Nanobody designs against an actinomycete MafI family immunity protein

The binder covered a helical surface of a MafI family immunity protein from Actinomycetes, where acidic side chains lay among alanines, leucines and a tryptophan. All structures were computed, so every effect on binding below is a prediction rather than a measurement.

Target sequence: MEPDYFMWVAAELRELASRLRGRLSDSAERLVEEYVSVNELGLALESLVDALAEAEQPVSADERATMLALANPMGLQDEVTRALAFCPLP

Starting nanobody: QVQLVETGGGLVQAGGSLRLSCAASGNIGIIPRMGWYRQAPGKQRELVAAISLRGVTFYADSVQGRFTISRDNAKNAVYLQMNSLTPEDTAVYFCNAVALDVDDENTVDDYWGQGTQVTVSS

Predicted complex (target, then binder):
Amino acid sequence: MEPDYFMWVAAELRELASRLRGRLSDSAERLVEEYVSVNELGLALESLVDALAEAEQPVSADERATMLALANPMGLQDEVTRALAFCPLP
Amino acid sequence: QVQLVETGGGLVQAGGSLRLSCAASGNIGIIPRMGWYRQAPGKQRELVAAISLRGVTFYADSVQGRFTISRDNAKNAVYLQMNSLTPEDTAVYFCNAVALDVDDENTVDDYWGQGTQVTVSS
């Protein structure tokens, strides 16, 4: 049961990274996938939002809500919120 | 506040089908995740299926291939088509939504329905 939930979180993170293609550098995309592949889902999410924030990439309201929903069970709400403060709405 | 109302439960013979529906109402923000959990007597609540805003689906191994989750984002509704039911599927099924707080755009909360009974007789 616990593994099932984390497998779903991993799938959502991969889908999100795919949607963000073009807003993430190739190295950021690889880093996120590397973290997902070793089940470091918190680091994957942090790396993803940090990359967006560093580049000040636009992030839609739907994408923000998705990132926050992923962050909540991992205790990363504050980290994601701080990163998203650097990202404009499209 | 977000309120979830489940419908579609009931009594069905083994091998039969049921379709559960759940609609979110109230002061609704964005809902990045909706899903179905179930709880059989004496057991812990378990995740059955989930679906993201963009359609990424998850199924527990015990229901894979028999159940299908879908959502209608315009109606803030989620559905669970349950086919090839067995007595082991007997449980109270709960609708779940993770929704953005309308007063705090940086907070999501879990919301739960009151549950609908599904009973599968042999």

Residues are numbered sequentially along each chain, without an antibody numbering scheme. All mutations were in the binder, and each design was built on and compared with the current lead, initially the starting nanobody.

The first design combined p.Ile30Val, p.Ile51Pro and p.Arg54Gly, and it was predicted to weaken binding greatly. It could not be placed reliably on the target. Binder Ile30 had rested on target Ala61 and Ala65, and binder Arg54 had paired with target Glu15. Proline at 51 may have distorted the strand leading into CDR2.

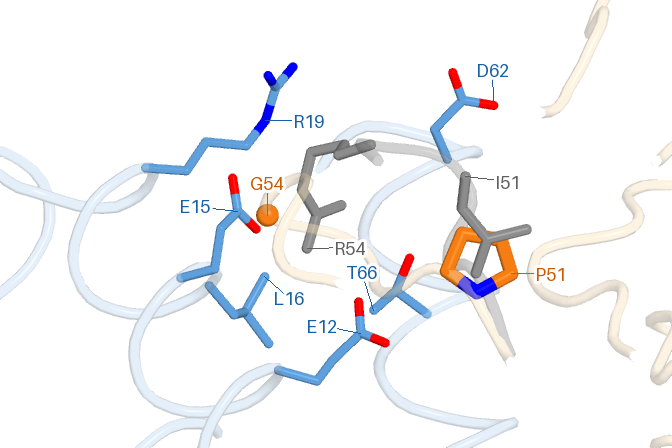
Binder p.Arg54Gly and p.Ile51Pro, overlaid on the earlier pose near target Glu12, Glu15 and Arg19, with old side chains gray, new ones orange and target residues blue. Each close-up shows one of several predicted models, with close polar atoms joined by dashes; only those that persist from model to model count as bonds in the text.

With p.Leu100Asp, p.Asn106Arg and p.Val108His, the predicted complex was far looser, and its arrangement was uncertain. Binder Leu100 and Val108 had touched target Leu68, and binder Asn106 had met target Thr81. Polar replacements plausibly suited this greasy patch poorly.

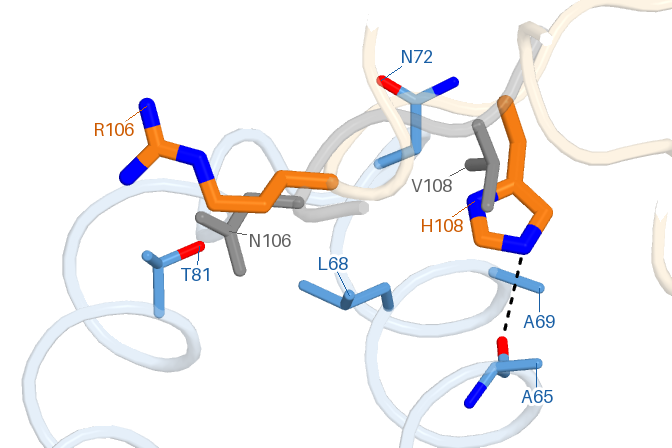
Binder p.Val108His and p.Asn106Arg near target Leu68, Asn72 and Thr81.

Together, p.Ile30Pro, p.Leu53Ile and p.Arg54Gly were predicted to leave the binder holding more tightly, and this design became the current lead. In CDR1, Pro30 kept target Ala61 but traded Ala65 for Asp62, which binder Ile53 also touched. Gly54 gave up the salt bridge to target Glu15 but removed a positive charge beside target Arg19. Relieving that repulsion or stiffening CDR1 may have helped. Since p.Arg54Gly also appeared in the first design, its partner mutations evidently mattered.

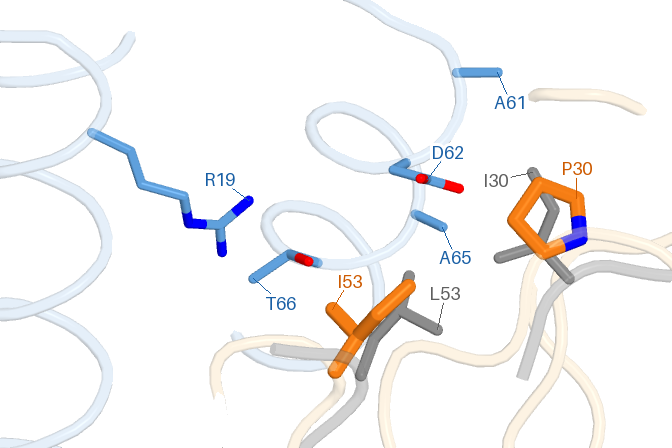
Binder p.Ile30Pro and p.Leu53Ile near target Ala61, Asp62 and Ala65.

Per the model, p.Pro30Val, p.Phe58Leu and p.Thr107Val probably impaired recognition. Binder Val30 added target Ala65 to its neighbors, Leu58 stayed against target Asp4 and Trp8, and Val107 lost a faint touch on target Leu68. Binder Pro32 and Leu100 lost target Thr66 and Ala65, respectively, suggesting that the loops had shifted.

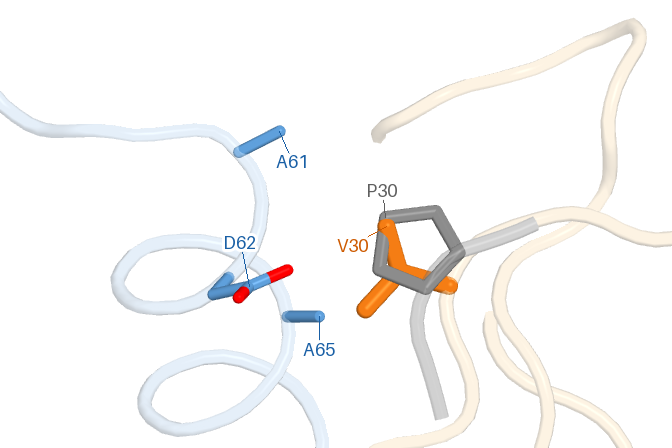
Binder p.Pro30Val beside target Ala61, Asp62 and Ala65.

For p.Pro32Lys, p.Arg33Leu and p.Val98Ile, the model expected binding to fall sharply and found no dependable fit. Binder Pro32 had nestled against target Ala65, Thr66 and Ala69, an awkward place for a long, charged lysine. Leucine could not reproduce the salt bridge from binder Arg33 to target Glu12.

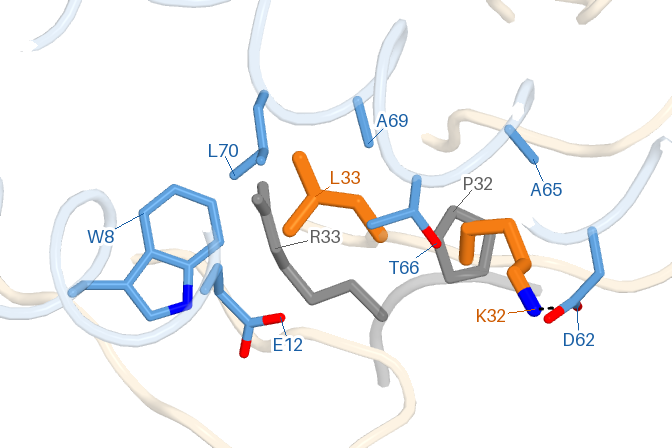
Binder p.Pro32Lys and p.Arg33Leu near target Trp8, Glu12, Ala65 and Ala69.

The predicted effect of p.Ile53Pro, p.Phe58Tyr and p.Asn106Thr was strongly unfavorable. Binder Tyr58 gained a hydrogen bond to target Glu2 and Thr106 kept target Thr81, but Pro53 lost hold of target Asp62. A proline-induced change in CDR2 may have outweighed the new bond.

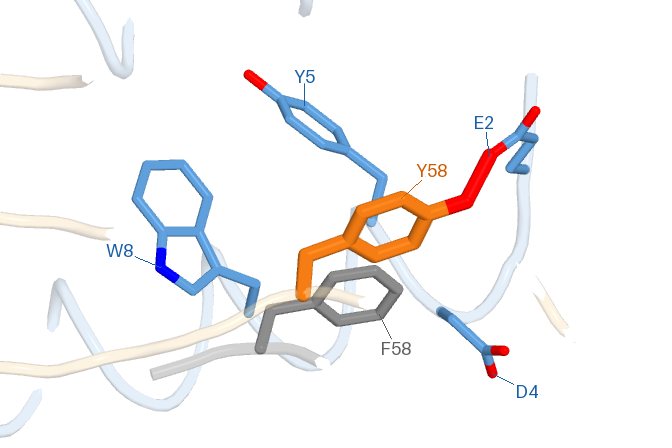
Binder p.Phe58Tyr among target Glu2, Asp4, Tyr5 and Trp8.

The design with p.Pro32Val, p.Gly54Thr and p.Val56Arg was predicted to show much weaker binding. No trustworthy complex emerged. Binder Val56 had fitted against target Ala11, Glu12 and Glu15. Arginine complemented those charges on paper, but may have crowded the helix, especially with threonine nearby.

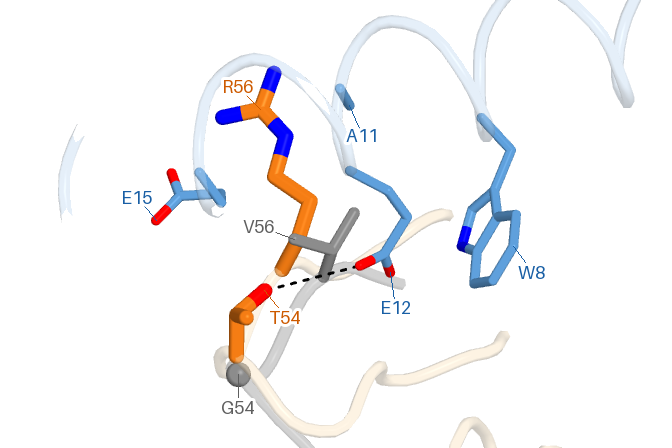
Binder p.Val56Arg and p.Gly54Thr near target Ala11, Glu12 and Glu15.

The complex bearing p.Pro30Val, p.Pro32Tyr and p.Thr107Trp was likely looser in the model. The binder sat differently: Tyr32 met target Glu12 and Leu70 instead of Ala65, Thr66 and Ala69, Val30 only grazed target Ala69, and Trp107 found no lasting partner. The tyrosine may have been too large for the proline's site.

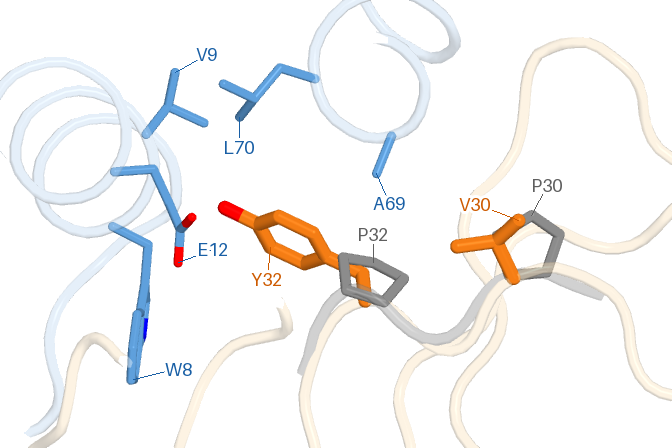
Binder p.Pro32Tyr and p.Pro30Val near target Glu12, Ala69 and Leu70, with the old binder overlaid on the new pose.

Introducing p.Pro32Leu, p.Gly54Leu and p.Leu100Glu probably left the modeled binder holding far less tightly, with its position unresolved. The leucines added bulk where binder Pro32 and Gly54 had faced the helices, while Glu100 put charge where leucine had covered target Ala65.

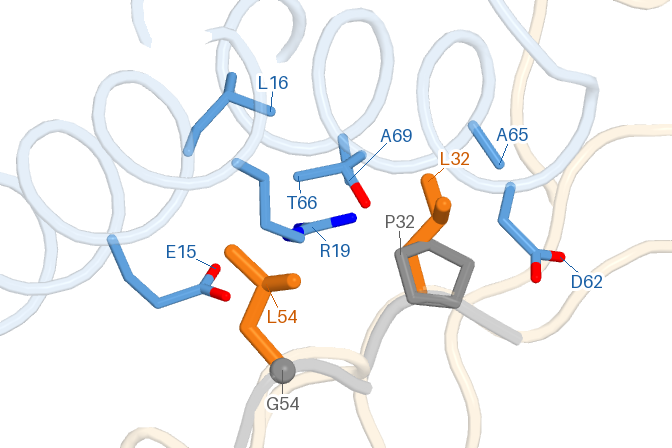
Binder p.Pro32Leu and p.Gly54Leu, overlaid on the earlier pose near target Glu15, Ala65 and Ala69.

Per the model, p.Gly54Arg, p.Glu105Pro and p.Thr107Leu severely impaired recognition, leaving no credible placement. Arginine at 54 could have renewed the repulsion with target Arg19. Binder Glu105 and Thr107 had only brushed target Leu68, so any harm there may have come through the shape of CDR3.

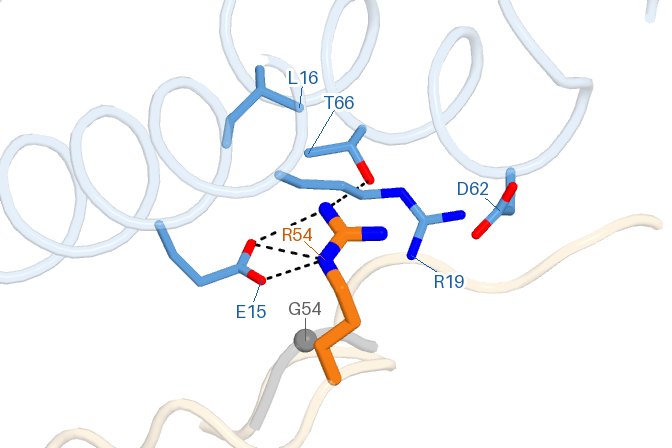
Binder p.Gly54Arg near target Glu15, Arg19 and Asp62.

For p.Val98Ile, p.Thr107Ser and p.Val108Leu, the model expected binding to rise, and this design became the current lead, retaining the three earlier mutations. Binder Leu108 lay against target Leu68 and Ala69, as valine had, and perhaps covered them better. Ser107 still skimmed target Leu68, while Ile98 lost a marginal contact with target Ala69. The contacts alone did not explain the gain.

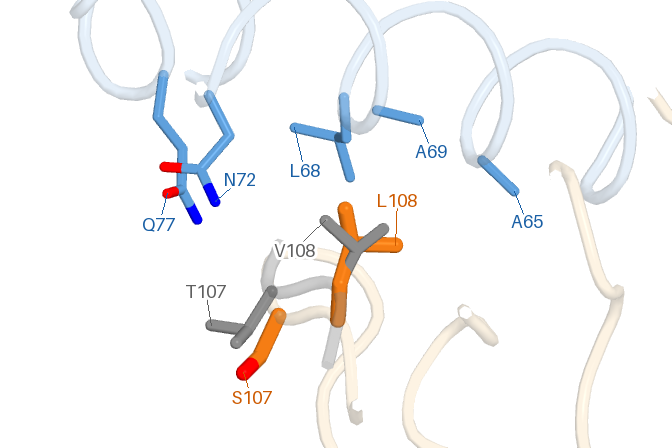
Binder p.Val108Leu and p.Thr107Ser near target Leu68, Ala69 and Asn72.

The predicted effect of p.Gly54Ser, p.Val56Ile and p.Glu105Leu was unfavorable. Binder Ser54 hydrogen-bonded to target Glu12 and Ile56 reached target Trp8, but binder Arg33 lost its salt bridge to Glu12. Leu105 met target Leu89, giving up the backbone hydrogen bond that Glu105 had made with target Arg64 in the current lead. The new contacts apparently did not repay these losses.

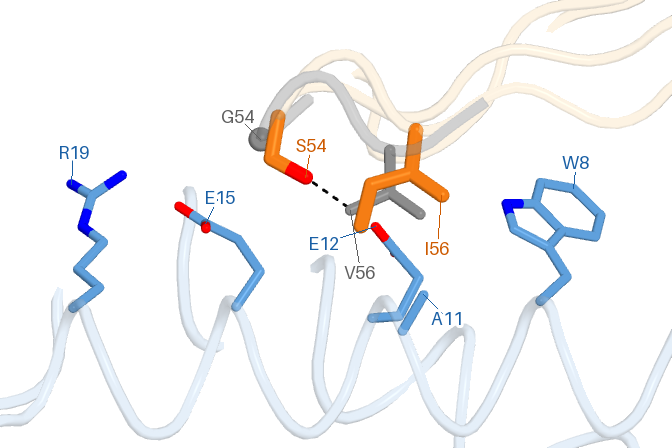
Binder p.Val56Ile and p.Gly54Ser near target Trp8, Glu12 and Glu15.

Together, p.Pro30Arg, p.Pro32Ile and p.Leu108Val were expected to weaken binding greatly. The model could not settle on a complex. Valine at 108 had served in earlier leads, so suspicion fell mainly on losing the binder's two rigid prolines against target Ala61, Asp62, Ala65 and Ala69.

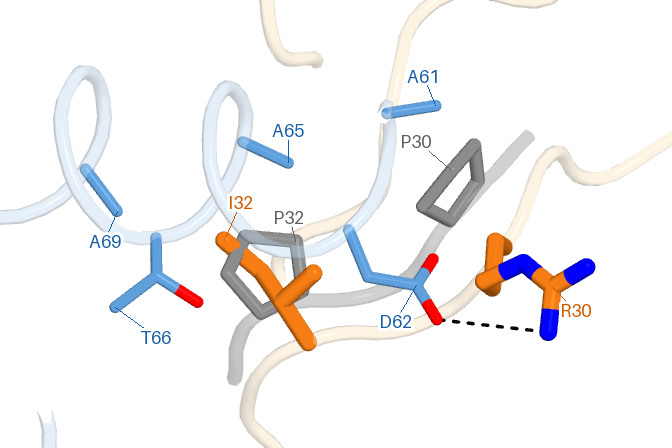
Binder p.Pro32Ile and p.Pro30Arg near target Ala61, Asp62, Ala65 and Ala69.

With p.Pro30Ile, p.Arg33Lys and p.Gly54Arg, the predicted complex was far looser and poorly defined. Binder positions 30 and 54 had reverted to their starting residues. Lysine kept the charge of binder Arg33 but lacked the flat guanidinium group, which may have suited target Trp8 and Glu12 together.

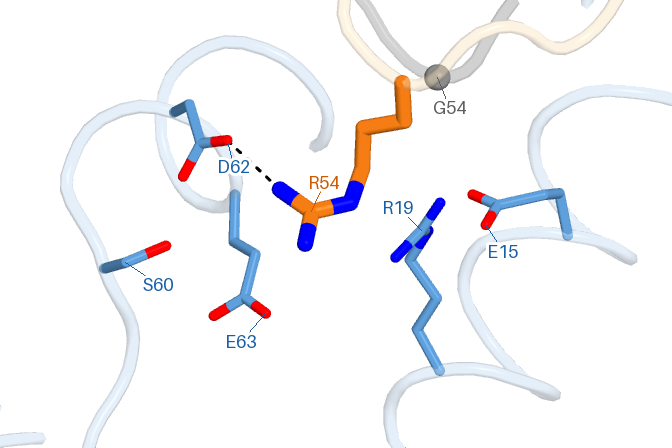
Binder p.Gly54Arg near target Glu15, Arg19, Asp62 and Glu63.

Combining p.Arg33Glu, p.Phe58Tyr and p.Leu108Tyr was predicted to leave the binder holding much less tightly, in no well-supported orientation. Glu33 put a negative charge where arginine had paired with target Glu12, and Tyr108 may have overfilled the space by target Leu68 and Ala69.

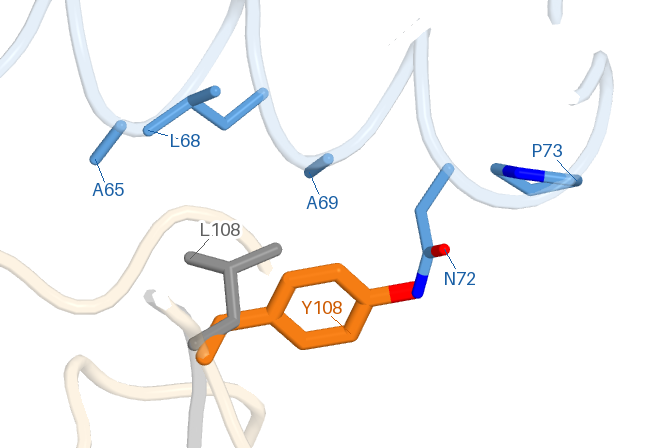
Binder p.Leu108Tyr, overlaid on the earlier pose near target Leu68, Ala69 and Asn72.

Per the model, p.Pro32Ala, p.Arg33Gly and p.Ser107Gly probably impaired recognition severely. The binder's location was doubtful. Trimming these side chains removed the partner for target Glu12 and much of the cover over target Trp8 and Ala69, and probably made both loops floppier.

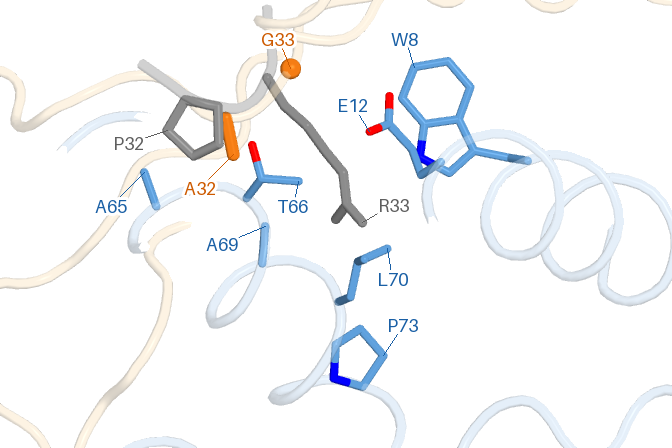
Binder p.Pro32Ala and p.Arg33Gly near target Trp8, Glu12 and Ala69.

For p.Ala50Val, p.Gly54Asp and p.Ser107Gly, the model expected binding to fall steeply. Binder Val50 leaned more firmly on target Trp8, while Gly107 drifted from target Leu68. Asp54 formed a salt bridge with target Arg19 but sat close to the like charge of target Glu12, which lost its contacts with binder Arg33 and Ser52. Either charge at 54 thus seemed to meet a repelling neighbor.

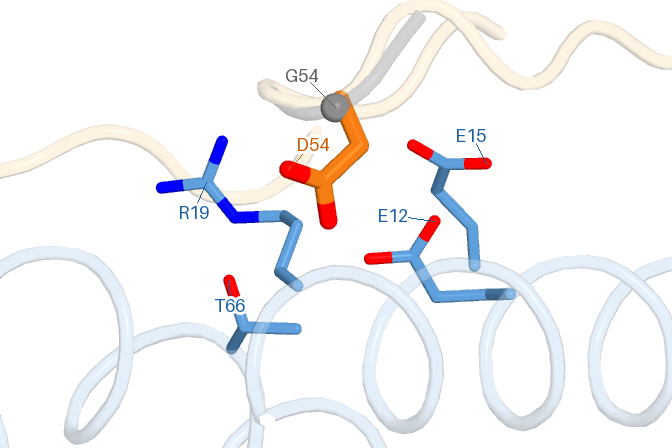
Binder p.Gly54Asp among target Glu12, Glu15 and Arg19.

The predicted effect of p.Thr57Ile, p.Phe58Leu and p.Asn106Phe was roughly neutral, and the current lead stayed. Binder Ile57 and Leu58 preserved their predecessors' contacts around target Trp8. Phe106 kept target Thr81 and exchanged a hydrogen bond to target Arg64 for nonpolar contact with target Leu84, perhaps an even trade.

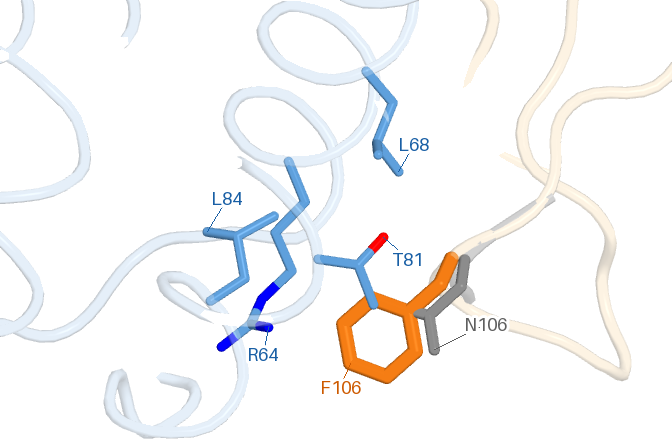
Binder p.Asn106Phe near target Arg64, Thr81 and Leu84.

For p.Gly54Asn, p.Val56Phe and p.Leu108Arg, the model predicted far weaker binding, with no convincing docked structure. The larger CDR2 side chains may have crowded target Ala11, Glu12 and Glu15, while Arg108 brought charge to the nonpolar target Leu68 and Ala69.

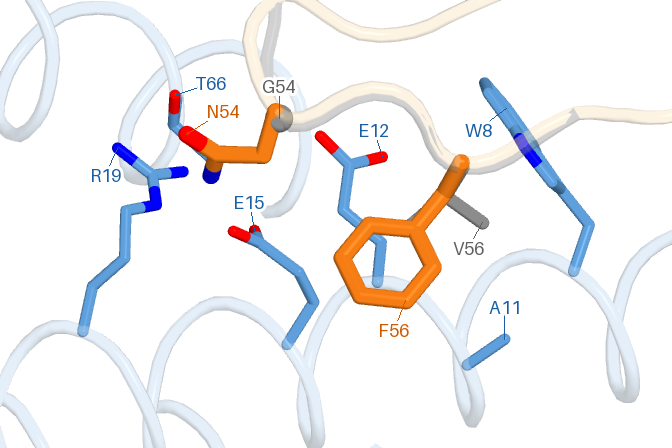
Binder p.Val56Phe and p.Gly54Asn, overlaid on the earlier pose near target Ala11, Glu12 and Glu15.

The best design overall carried p.Ile30Pro, p.Leu53Ile, p.Arg54Gly, p.Val98Ile, p.Thr107Ser and p.Val108Leu. It was predicted to bind far better than the start, with moderate confidence in its interface.

Final nanobody: QVQLVETGGGLVQAGGSLRLSCAASGNIGPIPRMGWYRQAPGKQRELVAAISIGGVTFYADSVQGRFTISRDNAKNAVYLQMNSLTPEDTAVYFCNAIALDVDDENSLDDYWGQGTQVTVSS

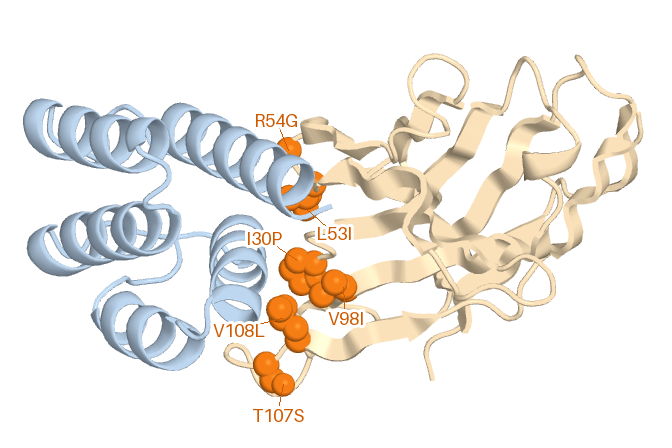
The final complex, with the target pale blue, the binder pale orange and side chains differing from the start as orange spheres.

Because mutations always came in threes, preferences at single positions remained inferences. In CDR1, the predictions favored compact, rigid Pro30 and Pro32 against the target helix spanning Ala61 to Ala69, and Arg33 lying on target Trp8 while pairing with Glu12. Every design that replaced binder Pro32 or Arg33 fared worse.

In CDR2, they favored Ile53 against target Asp62, glycine at 54, modest Val56 against target Ala11, Glu12 and Glu15, and phenylalanine or possibly leucine at 58 over target Trp8. In CDR3, they favored aliphatic Leu100 and Leu108 over target Ala65, Leu68 and Ala69, with binder Glu105 and Asn106 hydrogen-bonding to target Arg64, although phenylalanine at 106 appeared tolerable. The predictions argued against charge or bulk at binder positions 54 and 108, proline at 51 or 53, and new contacts gained at the expense of the salt bridge between binder Arg33 and target Glu12.